Shaping a nanobody against a YopX domain protein

We start with a nanobody whose three binding loops rest against strands and loops of its target, a YopX protein domain-containing protein. All structures and binding effects here are model predictions, so experiments could tell a different story.

The target: MIPKFRYWSNALQKVADVIAINFIKNEVTILPESTGYIVPLNEEYLMQSTGLFDKNGTEIFEGDIIKMRFPMDRRFIGRFKVIKDPVSPRIGLLDESLTTEVYDLYNYMPDYYEVAGNVFEEVVG

The starting nanobody: DVQLVESGGGLVQPGGSLRLSCAASESISRTIFMAWYRQGPGEQRELVAVIDFAGLPSYADSVKGRFTISRDNAKNMVYLLMSNLRPEDTAVYYCNRFGGEPWGQGTQVTVSS

Backbone model:
Amino acid sequence: MIPKFRYWSNALQKVADVIAINFIKNEVTILPESTGYIVPLNEEYLMQSTGLFDKNGTEIFEGDIIKMRFPMDRRFIGRFKVIKDPVSPRIGLLDESLTTEVYDLYNYMPDYYEVAGNVFEEVVG
Amino acid sequence: DVQLVESGGGLVQPGGSLRLSCAASESISRTIFMAWYRQGPGEQRELVAVIDFAGLPSYADSVKGRFTISRDNAKNMVYLLMSNLRPEDTAVYYCNRFGGEPWGQGTQVTVSS
Repeated sequence: MIPKFRYWSNALQKVADVIAINFIKNEVTILPESTGYIVPLNEEYLMQSTGLFDKNGTEIFEGDIIKMRFPMDRRFIGRFKVIKDPVSPRIGLLDESLTTEVYDLYNYMPDYYEVAGNVFEEVVG
Repeated sequence: DVQLVESGGGLVQPGGSLRLSCAASESISRTIFMAWYRQGPGEQRELVAVIDFAGLPSYADSVKGRFTISRDNAKNMVYLLMSNLRPEDTAVYYCNRFGGEPWGQGTQVTVSS
């Protein structure tokens, strides 16, 4: 699978799709709307796709904020950041308000995930 | 693979109580939801109760107010306290990670006068 990325544009204050990475020049080409922009690559702003999707078919990326629905009612539990686990190569879910534990991200639960925002942007409820 | 062993089932009269236990072979501390399911004769397996990582439970309408799910992550245990049992609660009860596999053998609960 070819990796897929998004990038935080500090200048535009928005998350944009990555359409190219130039490793020789250390640059990234981002597409915030209809026009491509070339910026110097800052790896801290680069967010990789998990390859997983939420209940709306929205692809889940590193840095996303996930709401989860309680299985037998409409309650959401926590607000989880999608992060790389600091002690393993896995991407998982962290609710900093409740724990330091990184929970598993399961591909068999797409109906229970909803992307609600991203760590670089204000979360829209 | 996580091994899940259910126990605590048995024969009980209507109005009685039972406490089911589920022992997991691996840590459940990173598992967001643990659940109890049941399967009656000729029926499909149905979700009865779920509990999240923080201990917040939810129940099927048919058991709300009578069943209590709990989890002990330190002991890798999940429990189902069943009170005011009815004949329609007769089933094989299974513990599982919500939506996951594999399934254990389950524990039979029979409510009969």

Numbering runs sequentially along each chain, without an antibody scheme. In CDR1, Arg30 forms salt bridges with target Asp85 and Glu101, while Ile32 and Phe33 cover a hydrophobic surface. In CDR2, Phe53 meets target Phe80, Leu98 and Tyr103, and several neighbors gather around target Phe70 and Met72. CDR3 adds Phe98 beside target Pro71. Each mutant is built on the best design so far, which we call the parent sequence.

1. We begin with Phe33Thr and Ser58Arg. Phe33 rests on target Phe70, Pro71 and Met109, and Ser58 on target Phe70 and Met72. This mutant's affinity is estimated to be far lower than the parent's. It has no reliable pose, though threonine may be too small and polar for that patch.

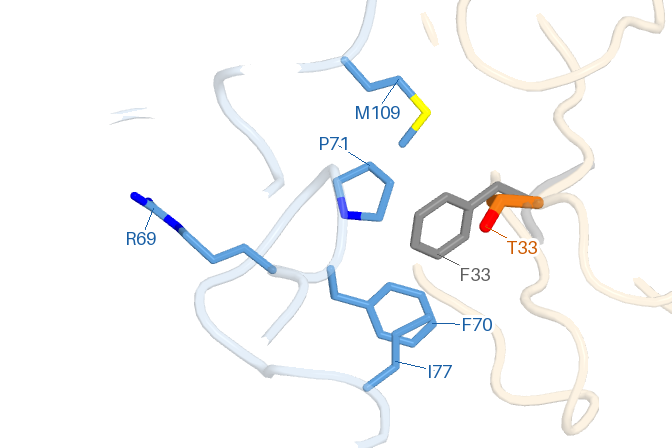
Phe33Thr overlaid on the parent's pose near target Phe70 and Pro71, with the old side chain gray, the new one orange and target residues blue. The close-ups each come from a single predicted structure, whose polar contacts are dashed; the text follows the consensus of the predictions, so the two can differ.

2. Now Phe33Thr comes with Arg30Trp, replacing the arginine that pairs with target Asp85 and Glu101. In summary, the prediction is a major setback. The binder cannot be placed with confidence; lost charge pairing and lost hydrophobic bulk could both contribute.

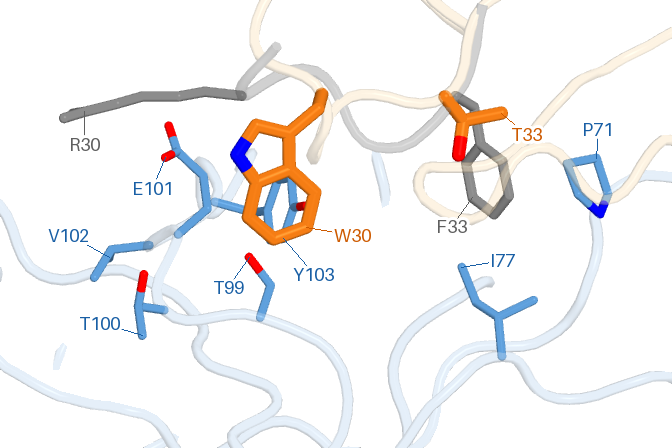
Arg30Trp and Phe33Thr overlaid on the parent's pose, near target Glu101 and Pro71.

3. Phe33Tyr adds a hydroxyl beside target Pro71, and Phe53Val removes the ring lying against target Phe80, Leu98 and Tyr103. Together they leave the predicted hold on the target looser. The pose is too uncertain to tell us why.

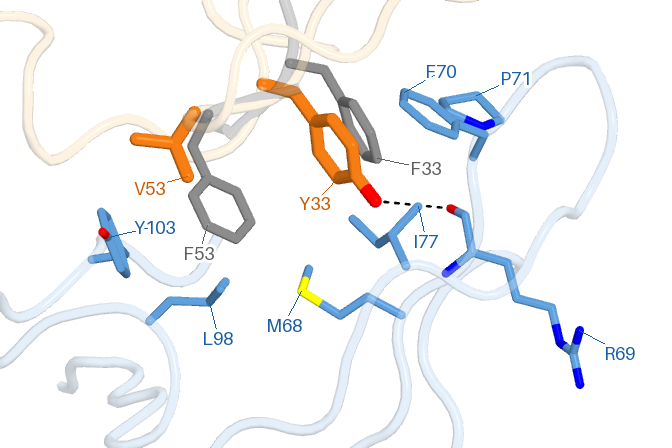
Phe33Tyr and Phe53Val, with target Phe70, Pro71, Leu98 and Tyr103.

4. Next, Phe53Tyr alters that same ring, and Thr31Ile changes a residue grazing target Tyr103 and Tyr106. According to the model, the pair increases binding. Tyr53 stays against target Phe80 and Tyr103 and hydrogen-bonds to Asp95, while binder Arg30 swaps target Glu101 for Asp104. The new hydrogen bond plausibly helps, although Ile31 may contribute. Both mutations enter the parent sequence.

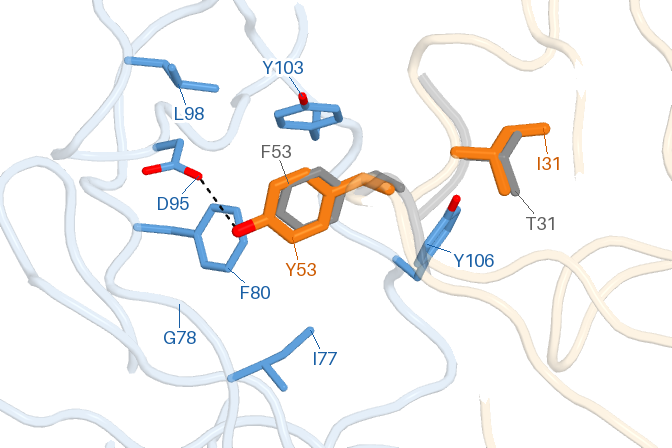
Phe53Tyr and Thr31Ile, with target Phe80, Asp95, Tyr103 and Tyr106.

5. Consider Asp52Leu with Tyr53His. Asp52 lies against target Phe70 and Ile77, and Tyr53 reaches target Asp95. The computed outcome against the parent is a loss. Leu52 keeps the same neighbors, but His53 engages only target Tyr103, suggesting that its smaller ring cannot reach Phe80 and Asp95.

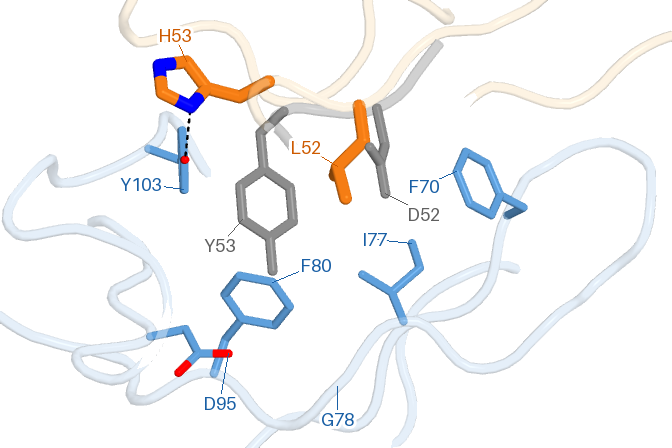
Tyr53His and Asp52Leu, with target Phe70, Phe80, Asp95 and Tyr103.

6. Arg30Tyr removes the charge facing target Asp85 and Asp104, and Phe33Tyr alters the ring among target Met68, Phe70, Pro71, Ile77 and Met109. Estimated affinity falls far below the parent's. No dependable pose emerges, but losing salt bridges while burying a hydroxyl could be costly.

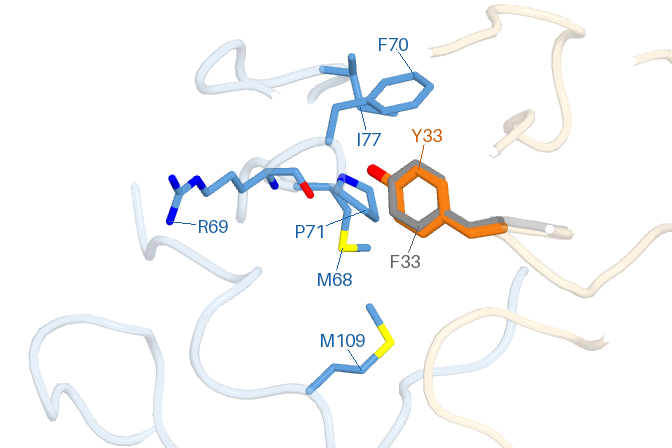
Phe33Tyr overlaid on the parent's pose, near target Met68, Phe70 and Met109.

7. Asp52Arg reverses a charge beside target Phe70 and Ile77, while Phe98Asn replaces the ring touching target Pro71, Met109 and Tyr112. The prediction amounts to a large setback. Without a trustworthy pose, we cannot trace it to particular contacts.

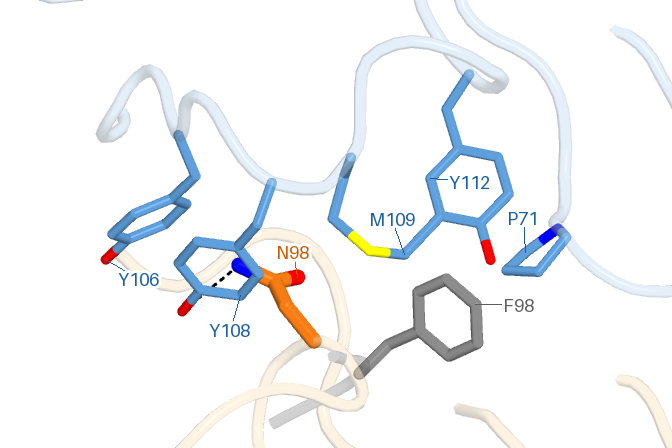
Phe98Asn, with target Pro71, Met109 and Tyr112.

8. Here we have Leu56Phe, Tyr59Phe and Gly99Asp. Leu56 leans on target Phe70; the others only brush target Met72 and Tyr108, respectively. The modelled grip loosens. Phe56 merely skims target Phe70 and Arg75 while the other contacts stay light, so poorer packing there is a possible cause.

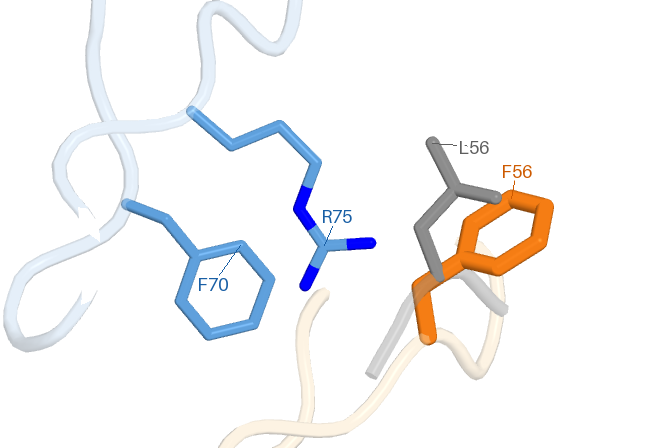
Leu56Phe, with target Phe70 and Arg75.

9. This mutant combines Ile32Val, Val50Thr and Phe98Tyr. Ile32 touches target Met68, Phe80 and Tyr103, Val50 spans target Phe70 to Met72, and Phe98 meets target Pro71, Met109 and Tyr112. The model says binding decreases. Tyr98 hydrogen-bonds to target Tyr112, but the mutated residues lose target Phe80, Phe70 and Met109, respectively. Thinner hydrophobic packing probably outweighs the new bond.

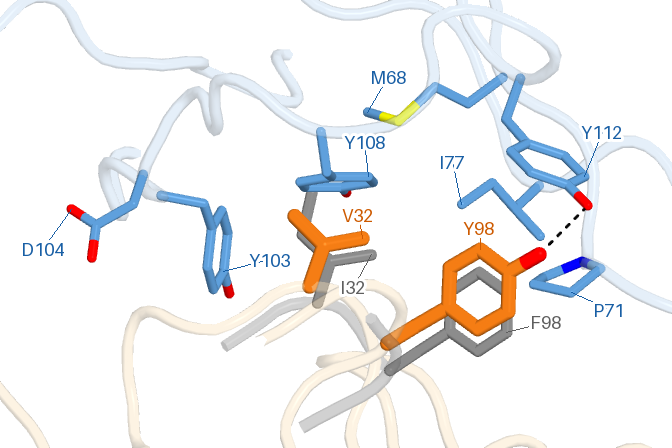
Ile32Val and Phe98Tyr, with target Met68, Tyr103, Tyr108 and Tyr112.

10. Val50Phe and Asp52Ile both change residues that lie against target Phe70. Compared with the parent sequence, the predicted outcome is a heavy loss. Crowding by the larger ring is conceivable, but the binder's placement is too doubtful to confirm it.

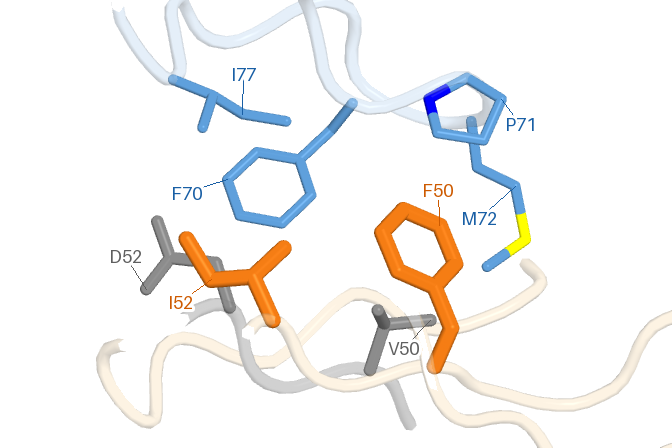
Val50Phe and Asp52Ile, with target Phe70, Pro71, Met72 and Ile77.

11. Ile31Tyr enlarges a residue grazing target Tyr106, and Phe98Trp enlarges the ring on target Pro71, Met109 and Tyr112. Affinity is estimated to be lower than the parent's. Trp98 keeps those partners, Tyr31 makes only glancing contacts, and binder Arg30 loses target Val102. The added bulk may nudge CDR1 out of position.

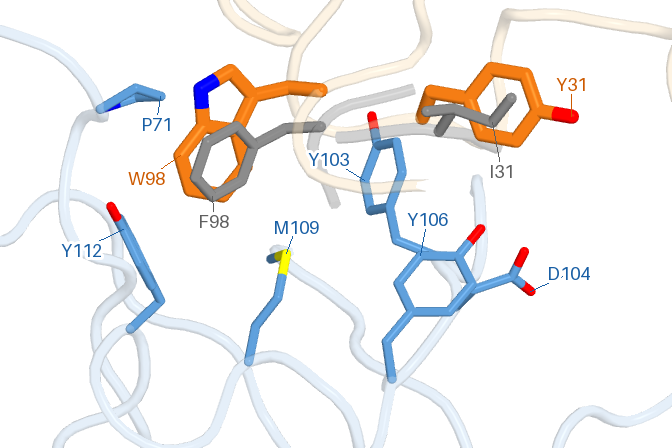
Phe98Trp and Ile31Tyr, with target Pro71, Tyr106 and Tyr112.

12. Now take Phe33Leu with Ser58Asp. Phe33 sits in the hydrophobic patch around target Phe70, and Ser58 hydrogen-bonds to target Asp73. In summary, we get a predicted improvement. Leu33 retains target Phe70 and Ile77, and Asp58 hydrogen-bonds to the backbone of target Met72 and Asp73. Those bonds may outweigh repulsion from Asp73, though neither mutation is isolated. Both join the parent sequence.

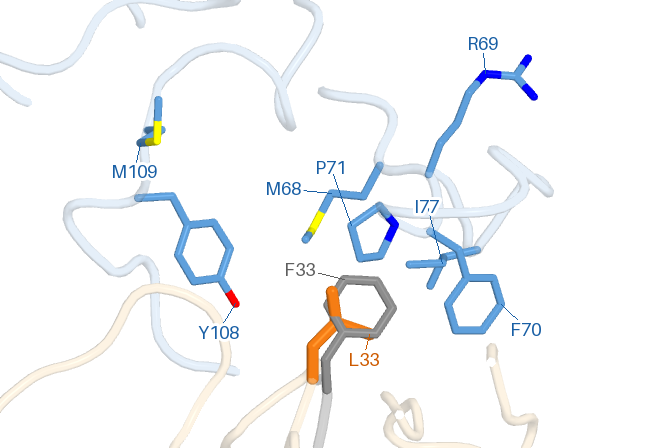
Phe33Leu, with target Met68, Phe70, Pro71 and Ile77.

13. Arg30Ile, Leu33Val and Asp58Met replace, in turn, the partner of target Asp85 and Asp104, the leucine on target Phe70 and Ile77, and the acid bonded to the target backbone. They leave the predicted hold much looser. The salt bridges and position 58's hydrogen bonds vanish, and Val33 hardly reaches the surface. Each loss could contribute.

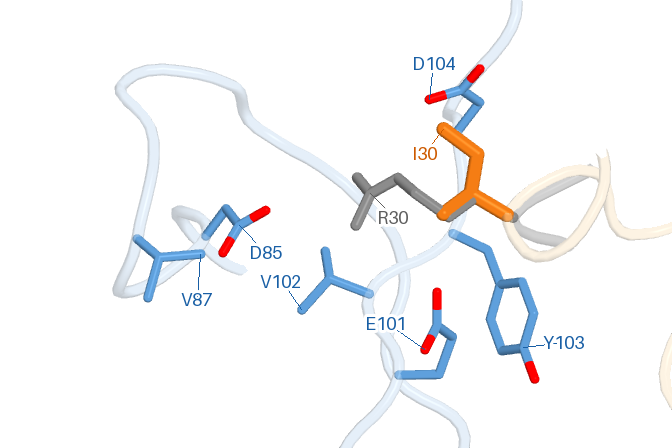
Arg30Ile, with target Asp85, Glu101 and Asp104.

14. Asp52Arg and Asp58Arg reverse the charges beside target Phe70 and Asp73. According to the model, binding decreases sharply. Arg52 bonds to target Ile77's backbone, and Arg58 forms a salt bridge with target Asp73. However, Arg58 also approaches target Arg75, which loses its hydrogen bond to binder Pro57. Repulsion and lost backbone bonds may cost more than the bridge provides.

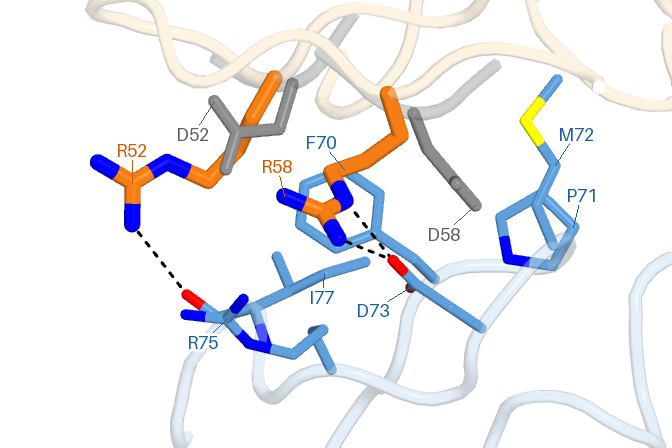
Asp58Arg and Asp52Arg, with target Asp73, Arg75 and Ile77.

15. Next come Ile32Phe, Tyr53Asn and Asp58Pro. Ile32 and Tyr53 share target Phe80 and Tyr103, while Asp58 holds the backbone at target Met72 and Asp73. The computed outcome is a large loss. Phe32 adds target Ile77, but Asn53 keeps only target Tyr103, and Pro58 makes no hydrogen bonds. Those missing interactions probably dominate.

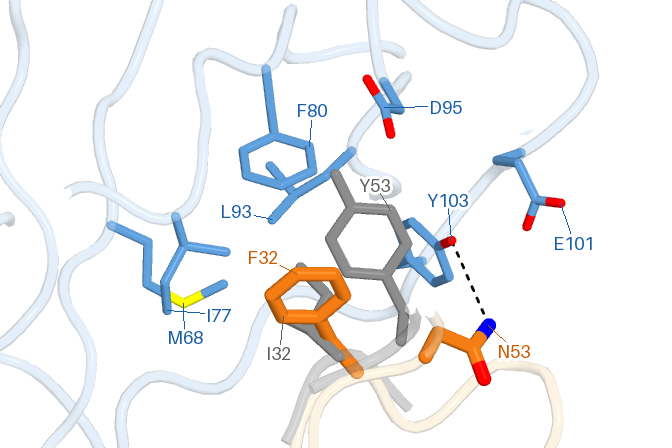
Ile32Phe and Tyr53Asn, with target Ile77, Phe80, Asp95 and Tyr103.

16. We turn to Ile31Leu, Ile32Asn and Pro57Phe. Ile31 touches target Tyr106, Ile32 meets target Met68, Phe80 and Tyr103, and Pro57's backbone bonds to target Arg75. Estimated affinity is far below the parent's. The pose is unresolved, although polar asparagine would seem ill suited to Ile32's oily surroundings.

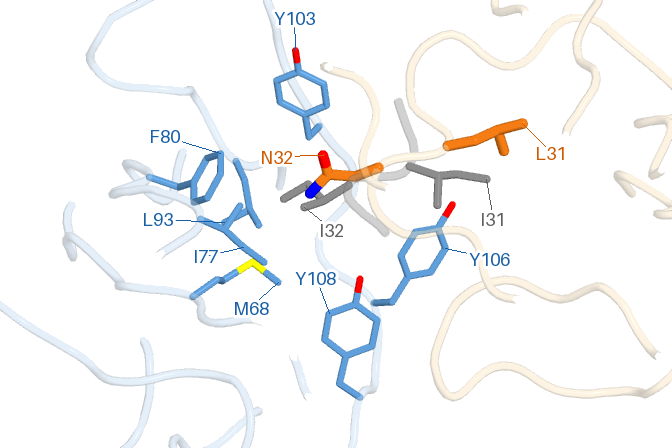
Ile32Asn and Ile31Leu overlaid on the parent's pose, near target Met68, Phe80 and Tyr106.

17. Asp58Arg, at the acid bonded to target Met72 and Asp73, now accompanies Phe98Ile, at the ring on target Pro71 and Tyr112. The prediction comes out as a setback. Ile98 retains only target Tyr112. Arg58 again pairs with target Asp73 but nears Arg75 and forfeits the backbone bonds, apparently a poor exchange.

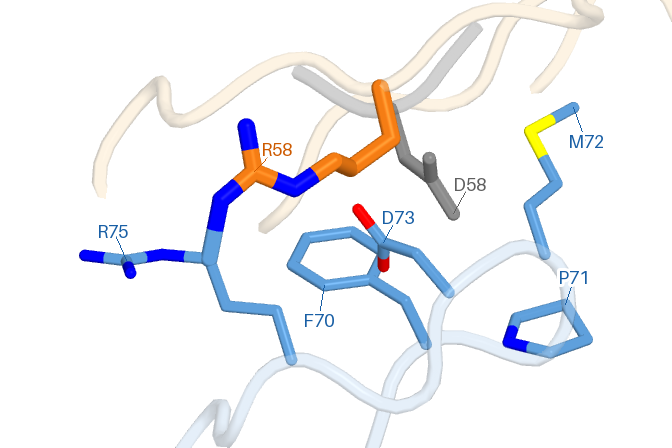
Asp58Arg, with target Met72, Asp73 and Arg75.

18. Ser29Arg changes a residue skimming target Tyr103, and Phe98Arg replaces the ring on target Pro71 and Tyr112. The modelled hold stays about as it was. Arg29 forms a salt bridge with target Glu101, while Arg98 shifts onto target Tyr108. Gains and losses may cancel, and the parent sequence stands.

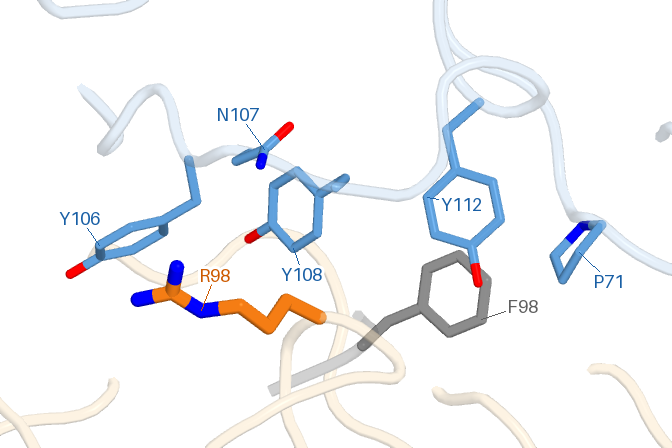
Phe98Arg, with target Pro71, Tyr108 and Tyr112.

19. This mutant carries Ala54Asn, Asp58Glu and Phe98Met. Ala54 has no consistent partner, Asp58 bonds to the target backbone, and Phe98 touches target Pro71 and Tyr112. According to the model, binding increases. Glu58 keeps the backbone bonds and adds target Pro71, Met98 adds target Met109, and Asn54 remains unengaged. Binder Arg97 gains a backbone hydrogen bond with target Tyr108. Flexible side chains may fit more closely, though we cannot divide the credit. All three mutations are kept.

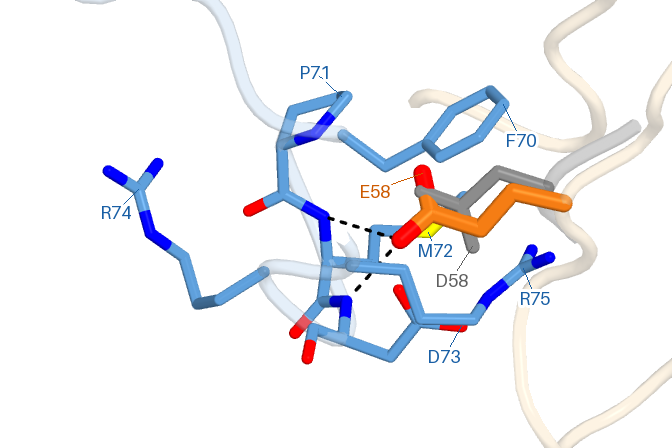
Asp58Glu, with target Phe70, Pro71, Met72 and Asp73.

That mutant is the best design overall, carrying Thr31Ile, Phe33Leu, Phe53Tyr, Ala54Asn, Ser58Glu and Phe98Met. It is predicted to bind far better than the starting design, with moderate confidence in its interface.

The final sequence: DVQLVESGGGLVQPGGSLRLSCAASESISRIILMAWYRQGPGEQRELVAVIDYNGLPEYADSVKGRFTISRDNAKNMVYLLMSNLRPEDTAVYYCNRMGGEPWGQGTQVTVSS

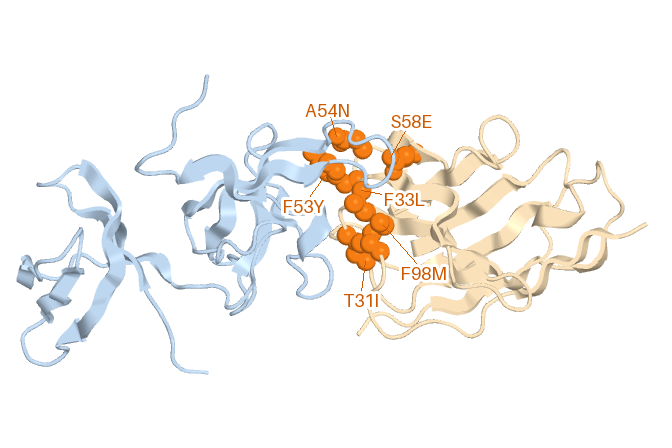
The final complex, with the target pale blue, the binder pale orange and side chains changed from the start as orange spheres.

So what does this target want? Mutations always came in groups, so individual preferences are inferences. In CDR1, the predictions favor arginine at 30, facing target Asp85 and Asp104, followed by isoleucine at 32 and leucine at 33 over the hydrophobic surface around target Met68, Phe70 and Phe80. In CDR2, they favor tyrosine at 53, whose ring covers target Phe80 and Tyr103 while its hydroxyl reaches Asp95, and an acid at 58 to accept hydrogen bonds from the backbone of target Met72 and Asp73. Binder Val50, Asp52 and Pro57 appear worth keeping. In CDR3, methionine at 98 suits target Pro71, Met109 and Tyr112.

The predictions disfavor mutants that remove the charge at binder position 30, put small or polar residues at 32 or 33, or shrink 53. They also disfavor those with arginine at 58, where a salt bridge to target Asp73 comes with a nearby positive charge and the loss of backbone hydrogen bonds.